The target was the putative lipoprotein LppO: CSAHSGPGSPPSAPSAPAAATVMVEGHTHTISGVVECRTSPAVRTATPSESGTQTTRVNAHDDSASVTLSLSDSTPPDVNGFGISLKIGSVDYQMPYQPVQSPTQVEATRQGKSYTLTGTGHAVIPGQTGMRELPFGVHVTCP

The starting binder was an antibody Fv, numbered sequentially along each chain: VH: QITLKESGPTLVKPTQTLTLTCTFSGFSLSTSGVSVSWIRQPPGKALEWLALIWSSGDKQNNPSLKSRLTVTKDTSKNQVVLTMTNMDPVDTATYYCARTDFFYYVDYWGQGTLVTVSS VL: DIQMTQSPSSLSTSVGDRVTITCRASQGISFELAWYQQKPGKAPKLLIYEASKLQSGVASRFSGSGSGTDFTFTISSLQPEDVATYFCQQGLIPPLTFGQGTKLEIK

Backbone model:
């Protein structure tokens, strides 16, 4: 990697504990489990090509939720894809996303080690037919 | 060096409860970022993921089976236990336990145990 | 659940041939796809993760490509020991789901 900690790097601060919050259809859940973040070089041969120079893959999960994100290091981050699983009462939401196939807009921002994603996505609920377009949000802080 | 092995009954009658134990070595569930999954394969059919348990103790179950499944762990014994209630002949399958990383790739599998459900 | 559809369901070809197996996800899964090899009477073995990355210890004749919904698994030059069933698996969201498999035989 040619990117170094060089002039202009922000001062290191003590990291906040890793945390993740997910919302689907107005139902918000704070994930109590582990947040894992893994950064690797962007894959230029992908279809579509990953932007930027690095891709960060994020996973956060607990008994009720699983969030997987793939985000570029561009500004603002491009969302290569995500998957959200969220259980609220008897309802299990499954919301996969891929930018090429989504008619909806997804916005992502990054501040330090935190990512915020908002928008609408297509969700499937097991036991029901069809997909529903629902609002969602994710806020995650990498360790 | 990493191994997992399933043990438990190979024949179960309809309505009975199945209990399978996964004993593993070469890794520990005290290490973050790994889980143990239970996955089954009915004869001639696709693999079906049943459940997993993370080192944290957090669990995820296949929604279609969640009322029938309990997964627990004993980190000190390197064991994970699957309990599946109300067995039916359609549950006849080879049952695997397997290590699954935090991005859901199943990198090490046990040899599997065939469980037959018949009267 | 995200459904994984493999094609073809079976394939018979000659040693040395190039083998191509495809996997399609019912919804986009980015790069969250794995390929497994399962020999008769044996447990599956992970070959490819993140759609294209080769697992440690796996022969270089195996490769994977694709992203989103359409993925390809390739054996560049078929060897006798490659007789097996091959499965794809999505890892984007639980429940984890697998393709029905492609049975590969040598003519």
């Amino acid at each position: 990697c040619s990117a170094h900690s060089g002039p202009g790097s922000p001062p290191s601060a003590p990291s906040a504990p890793a945390a993740a919050t997910v919302m689907v259809e107005g139902h918000t859940h704070t994930i109590s489990g582990v947040v894992e973040c893994r950064t690797s070089p962007a894959v230029r041969t992908a279809t579509p090509s990953e932007s930027g120079t690095q891709t960060t893959r994020v996973n956060a999960h607990d008994d009720s939720a699983s969030v997987t994100l793939s985000l570029s290091d561009s500004t603002p981050p491009d969302v290569n894809g995500f998957g959200i699983s969220l259980k609220i009462g008897s309802v299990d939401y499954q919301m996969p996303y891929q930018p090429v196939q989504s008619p909806t807009q997804v916005e992502a921002t990054r501040q330090g080690k935190s990512y915020t994603l908002t928008g609408t996505g297509h969700a499937v609920i097991p036991g029901q037919t069809g997909m529903r377009e629902l609002p969602f949000g994710v806020h995650v802080t990498c360790p | 060096q990493i191994t997992l092995k399933e043990s438990g009954p190979t024949l179960v009658k309809p309505t009975q409860t199945l209990t399978l134990t996964c004993t593993f070595s070469g890794f520990s569930l005290s290490t973050s970022g790994v889980s143990v999954s239970w996955i089954r394969q009915p004869p001639g059919k696709a693999l079906e993921w049943l459940a997993l348990i993370w080192s944290s103790g957090d669990k995820q179950n296949n929604p279609s089976l969640k009322s029938r499944l309990t997964v627990t762990k004993d980190t000190s014994k390197n064991q994970v236990v699957l309990t599946m209630t109300n067995m039916d002949p359609v549950d006849t399958a080879t049952y695997y336990c397997a290590r699954t990383d935090f991005f859901y790739y199943v990198d090490y599998w046990g040899q599997g145990t065939l469980v037959t459900v018949s009267s | 659940d995200i459904q994984m559809t493999q094609s073809p369901s079976s394939l018979s070809t000659s040693v040395g041939d190039r083998v191509t197996i495809t996997c399609r996800a019912s919804q986009g899964i980015s790069f969250e796809l794995a390929w497994y090899q399962q020999k008769p009477g044996k447990a599956p073995k992970l070959l490819i993760y993140e759609a294209s990355k080769l697992q440690s210890g796996v022969a270089s004749r195996f490769s994977g490509s694709g992203s989103g919904t359409d993925f390809t698994f390739t054996i560049s030059s078929l060897q006798p020991e490659d007789v097996a069933t091959y499965f794809c698996q999505q890892g984007l969201i639980p429940p984890l789901t697998f393709g029905q498999g492609t049975k590969l035989e040598i003519k």

Every structure and change in binding described here was predicted by computer, and none was measured.

We began with heavy D58H. The aspartate had rested against target D62, near the like charge of D63. Predicted binding after this edit remained comparable, so we kept the starting design. Histidine still touched target D62 and hydrogen-bonded to target S32, but any relief from repulsion may have been offset by contacts lost elsewhere.

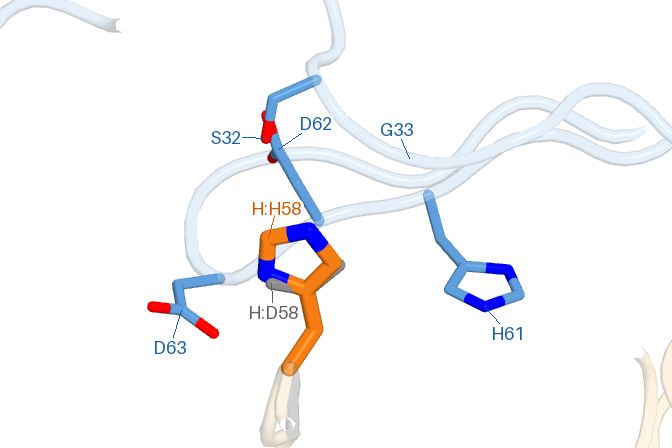
Heavy D58H beside target S32, D62 and D63, with the old side chain gray, the new one orange and the target blue. The close-ups each come from a single predicted structure, whose polar contacts are dashed; the text goes by what most predictions agree on, which may be fewer bonds.

The second design combined heavy G33E, S56K and D58S with light F31Y. The glycine had grazed target E36, the serine had no steady partner, the aspartate touched D62, and the phenylalanine lay against A46 and E50. The complex was predicted to form about as readily, and we kept none of the edits. Heavy E33 gained a salt bridge to target R38 but also sat near the acidic E36, so attraction and repulsion perhaps cancelled.

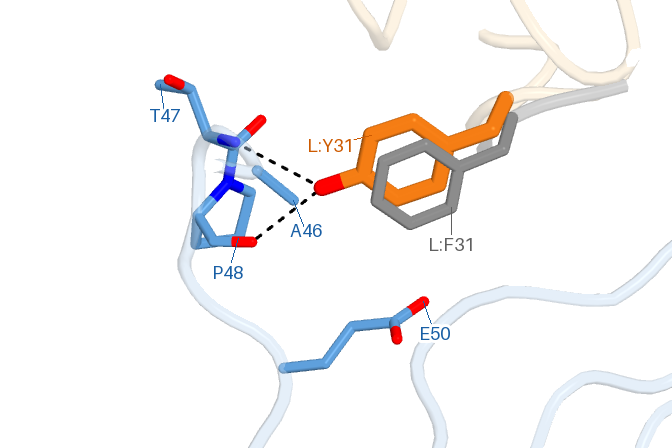
Light F31Y with target A46, T47, P48 and E50.

Next came heavy F103Y with light E32D. The phenylalanine had spanned target R38, R57, V58 and N59, while the glutamate paired with R57. The prediction classed this mutant as strongly affinity-reducing, and we set it aside. The salt bridge survived, but the tyrosine touched only target R57, and the binder shifted, losing contacts with D62 and D63. That movement may explain the loss, though neither edit could be blamed alone.

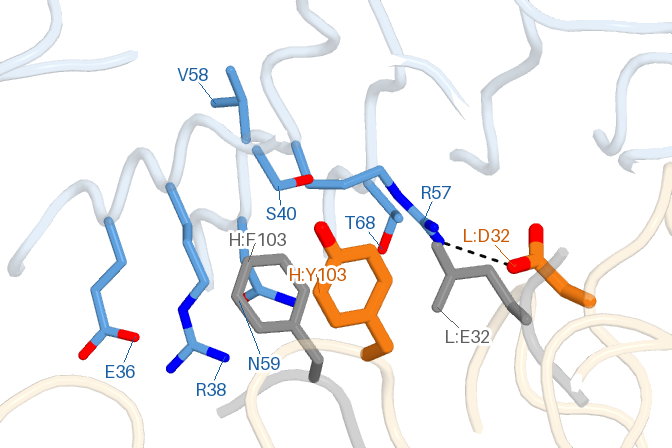
Heavy F103Y and light E32D around target R38, R57 and N59.

Heavy Y105Q replaced a tyrosine that only brushed target R57. It made predicted binding stronger, and this design became the running best. The glutamine had no lasting contact with the target, so the contacts did not explain the gain.

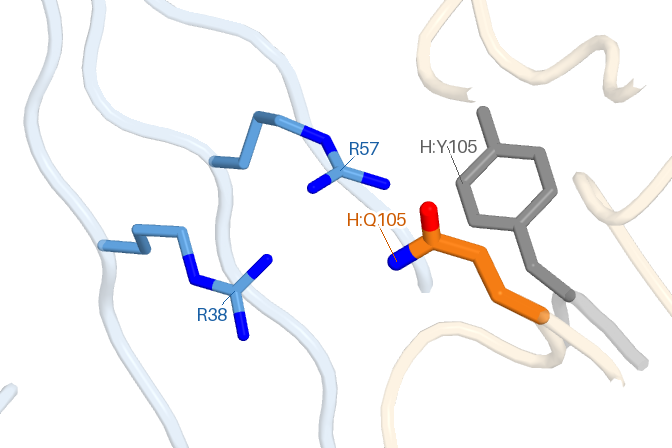
Heavy Y105Q with target R38 and R57.

We then paired heavy Q60Y with light E32M. The glutamine had hydrogen-bonded to the backbone of target D62, and the glutamate had bridged to R57. With these edits in the running best, modelled binding declined sharply. The tyrosine found no steady partner, the methionine lay against target T68, and the binder moved. Losing two polar anchors together was a plausible cause.

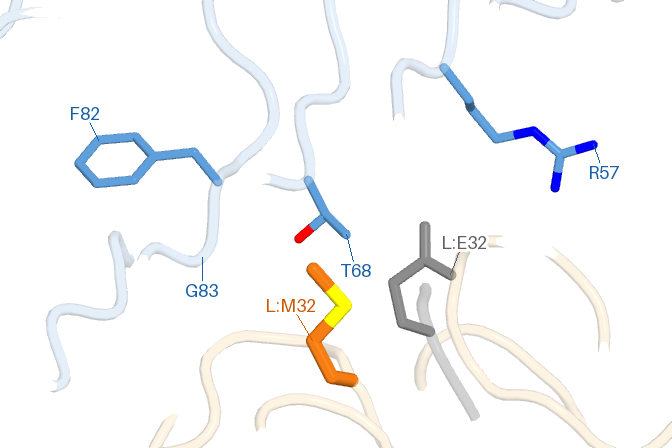
Light E32M with target R57, T68 and F82.

The sixth design carried heavy S56D and light F31S, E32M and I93L. The serine had been unengaged, the phenylalanine touched target V43 and A46, the glutamate held R57, and the isoleucine covered G83, I84, S85 and Q94. Predicted binding deteriorated greatly. No reliable arrangement of the complex emerged, so we could neither read new contacts nor single out a cause.

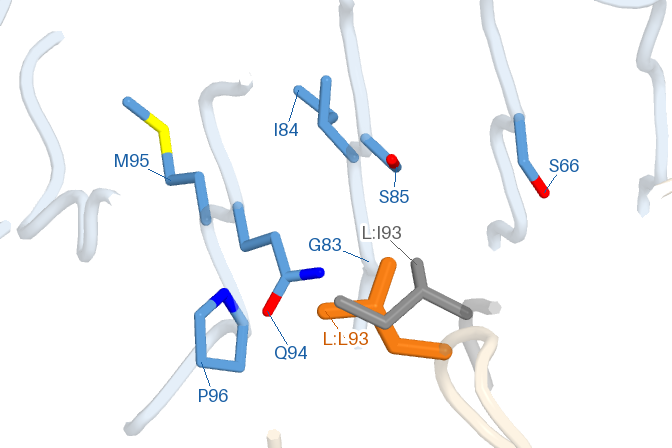
Light I93L with target G83, I84, S85 and Q94.

Heavy F103Y returned, now with light I93V. The phenylalanine had reached target E36, R38, R57, V58 and N59, and the isoleucine sat on G83 through S85 and on Q94. The complex was expected to form about as readily, so the running best stood. Valine, one carbon smaller but similarly branched, covered the same patch. The tyrosine touched only target R57, but new hydrogen bonds from heavy S32 and G33 to target E36 may have compensated.

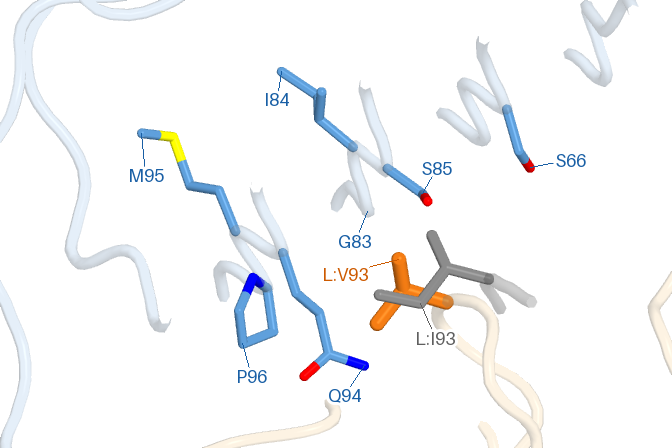
Light I93V beside target G83, I84, S85 and Q94.

Heavy F103L changed that same phenylalanine, with its broad footprint around target R38 and N59, on its own. This mutant was predicted to be affinity-reducing. Leucine reached only target R57. So had tyrosine, which meant the footprint alone was no explanation. Perhaps a flat aromatic ring suited the flat, charged ends of the target's arginines better than a branched chain did.

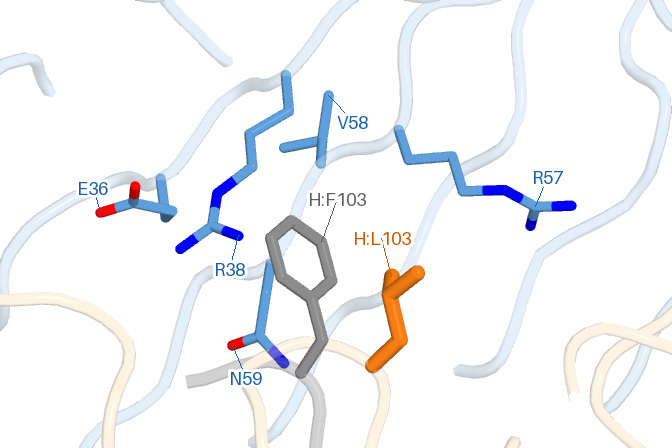
Heavy F103L with target E36, R38, R57 and N59.

The ninth design joined heavy F103Y to light F31Y, E32D and I93V. The old residues had met, respectively, the target's patch around R38, its V43 and A46, its R57, and its strand around I84. Together the edits made computed binding stronger, and all four joined heavy Y105Q in the running best. Light Y31 hydrogen-bonded to target E50 and S70, light D32 kept the salt bridge, and light V93 kept the strand contacts. The new hydrogen bonds may have helped, but no edit was isolated. Notice that the third design's pair of edits was included here, so their effect apparently depended on their company.

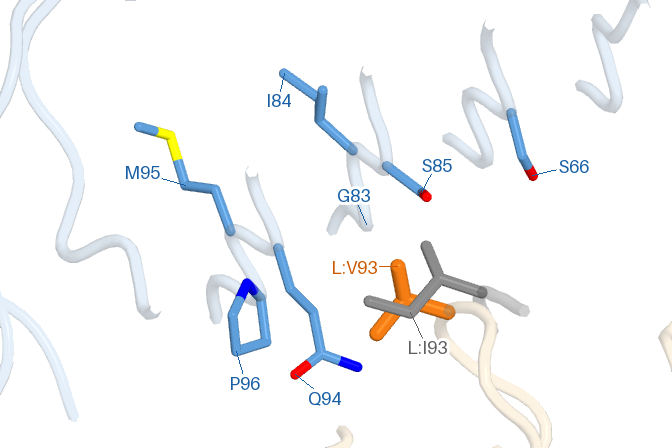
Light I93V with target G83, S85, Q94 and P96.

From there we tried heavy G57D with light S30L. The glycine had skimmed target D63, and the serine had hydrogen-bonded with N80 and Q98. When these entered the running best, predicted binding improved, and both were carried forward. The leucine settled against target S70 and G81, while the aspartate still hardly reached D63. Covering those small residues with a nonpolar side chain seemed the likelier benefit, though the edits were never separated.

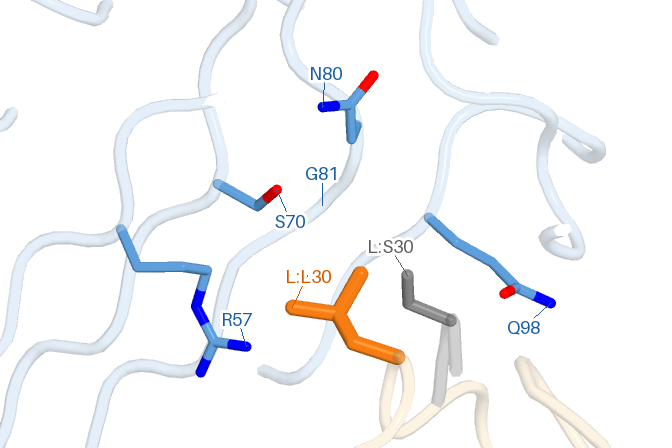
Light S30L with target S70, N80, G81 and Q98.

The next design combined heavy Q60K with light Q27N, L30H and Y31S. In that order, the old residues had engaged the target at the D62 backbone, at P96 and M131, at S70 and G81, and at R57. Modelled binding deteriorated severely. The lysine added hydrogen bonds, but the asparagine lost target M131, the histidine traded packing for polar contacts, and the serine held nothing steadily. Those light-chain losses probably outweighed the gains.

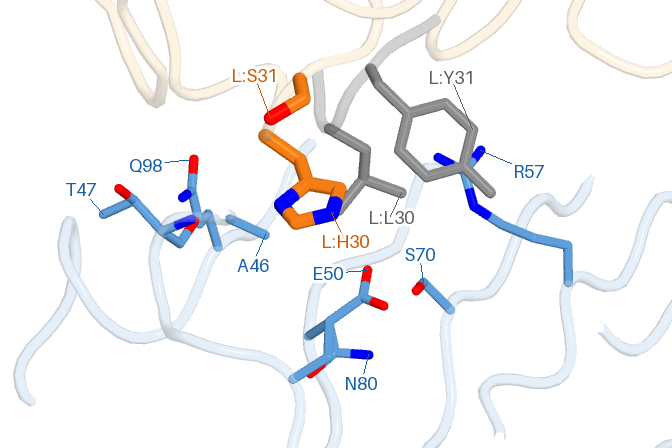
Light L30H and Y31S with target T47, R57, S70 and Q98.

Heavy Q60T came with light E50Y. The glutamine had bonded to the backbone of target D62, and the glutamate had formed a salt bridge with R38. The complex was predicted to form about as readily, and neither edit was kept. Threonine made only glancing contact, while the tyrosine lay against target R57 and hydrogen-bonded to it. The two original interactions therefore looked replaceable.

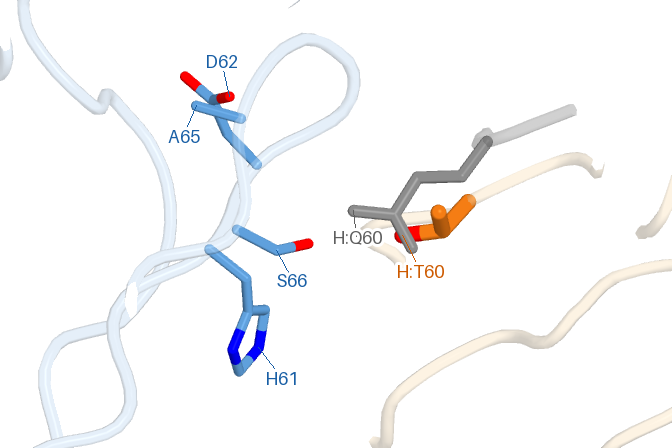
Heavy Q60T with target H61, D62, A65 and S66.

Heavy Y103D replaced a tyrosine that hydrogen-bonded to target E36 and leaned on R38 and N59. The computed verdict on this mutant was affinity-reducing. Aspartate did form a salt bridge with target R57, but a complementary charge apparently could not replace the ring, much as leucine could not.

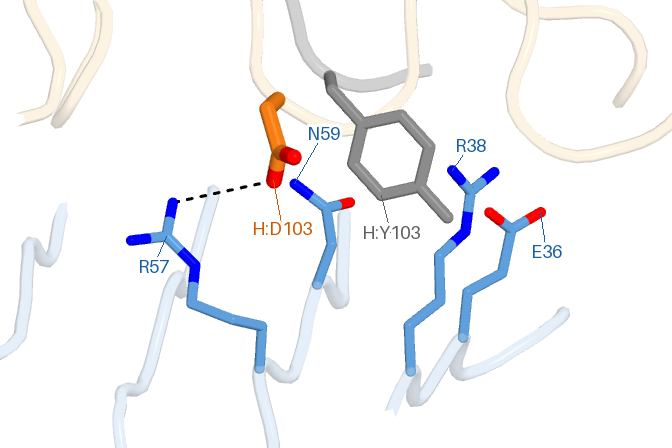
Heavy Y103D with target E36, R38, R57 and N59.

Another design combined heavy F102K and Y103K with light Y31Q and P94H. The two heavy-chain rings had covered target V34, E36, R38, N59 and H61, the light-chain tyrosine had bonded to target R57, and the proline had met S66 and Q94. The edits made predicted binding weaker. Heavy K102 paired with target E36, and both new light-chain residues made hydrogen bonds, but heavy K103 sat near the positive target R38 and the binder shifted. Repulsion and lost aromatic packing may both have contributed.

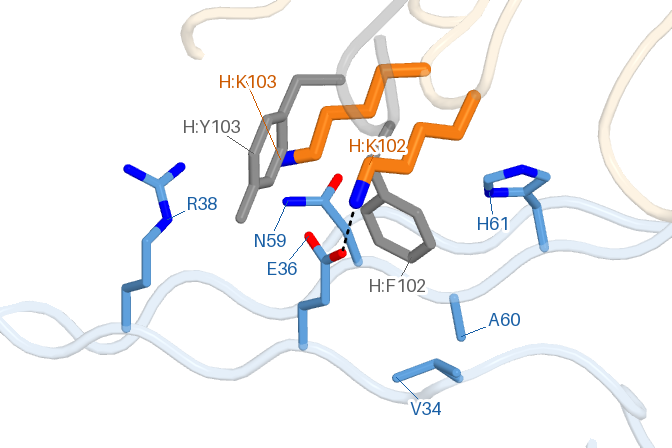
Heavy F102K and Y103K with target E36, R38, N59 and H61.

We also tried heavy Q60R with light L30S, Y31N and D32N. The glutamine had held the backbone of target D62, the leucine had covered S70 and G81, and the tyrosine and aspartate had both engaged R57. With these in the running best, expected binding declined steeply. The binder could not be placed with confidence, leaving no contacts to interpret. Removing the charge opposite target R57 was one possible cause.

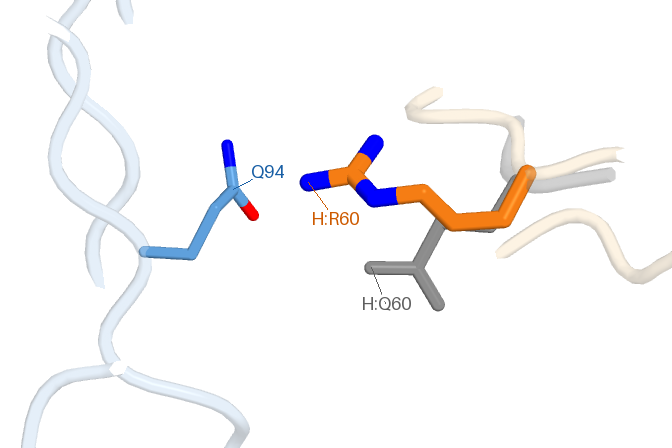
Heavy Q60R with target Q94, shown with the old binder laid onto the new pose.

The best design overall was therefore the tenth, carrying heavy G57D, F103Y and Y105Q and light S30L, F31Y, E32D and I93V. It was predicted to bind far better than the start, with a confidently modelled interface.

Its sequence was: VH: QITLKESGPTLVKPTQTLTLTCTFSGFSLSTSGVSVSWIRQPPGKALEWLALIWSSDDKQNNPSLKSRLTVTKDTSKNQVVLTMTNMDPVDTATYYCARTDFYYQVDYWGQGTLVTVSS VL: DIQMTQSPSSLSTSVGDRVTITCRASQGILYDLAWYQQKPGKAPKLLIYEASKLQSGVASRFSGSGSGTDFTFTISSLQPEDVATYFCQQGLVPPLTFGQGTKLEIK

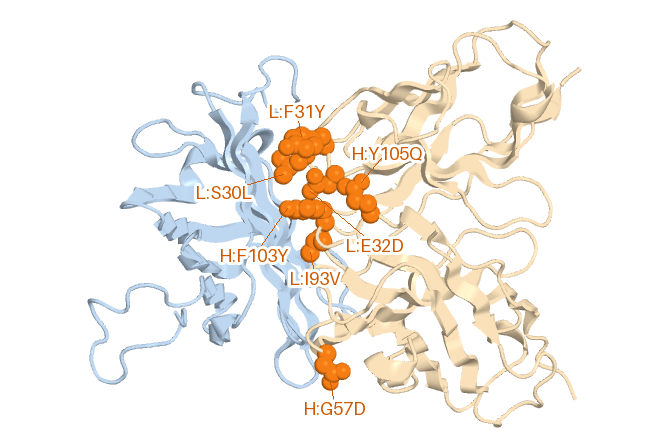
The whole final complex, with the target pale blue, the binder pale orange and the side chains that differ from the start as orange spheres.

So what did LppO want from a binder? The predictions favored aromatic rings at heavy 102 and 103, over the target surface around E36, R38, N59 and H61. The evidence was clearest at heavy 103, where leucine and aspartate each did worse alone. They also favored an acid at light 32, facing target R57. Every design without one fared far worse, though always alongside other edits.

On the light chain, leucine at 92 and valine or isoleucine at 93 supplied nonpolar cover around target G83, and the best design had leucine at light 30 and tyrosine at light 31. Heavy W54 and Y104 hydrogen-bonded to target H61 and S66 but were never varied. At heavy 105, glutamine was preferred to tyrosine for no visible reason.

The predictions argued against trading the central rings for charges, neutralizing light 32, or shrinking light 31, although that last change was only seen in combinations. They also cautioned against counting on a new salt bridge or hydrogen bond to pay for lost packing.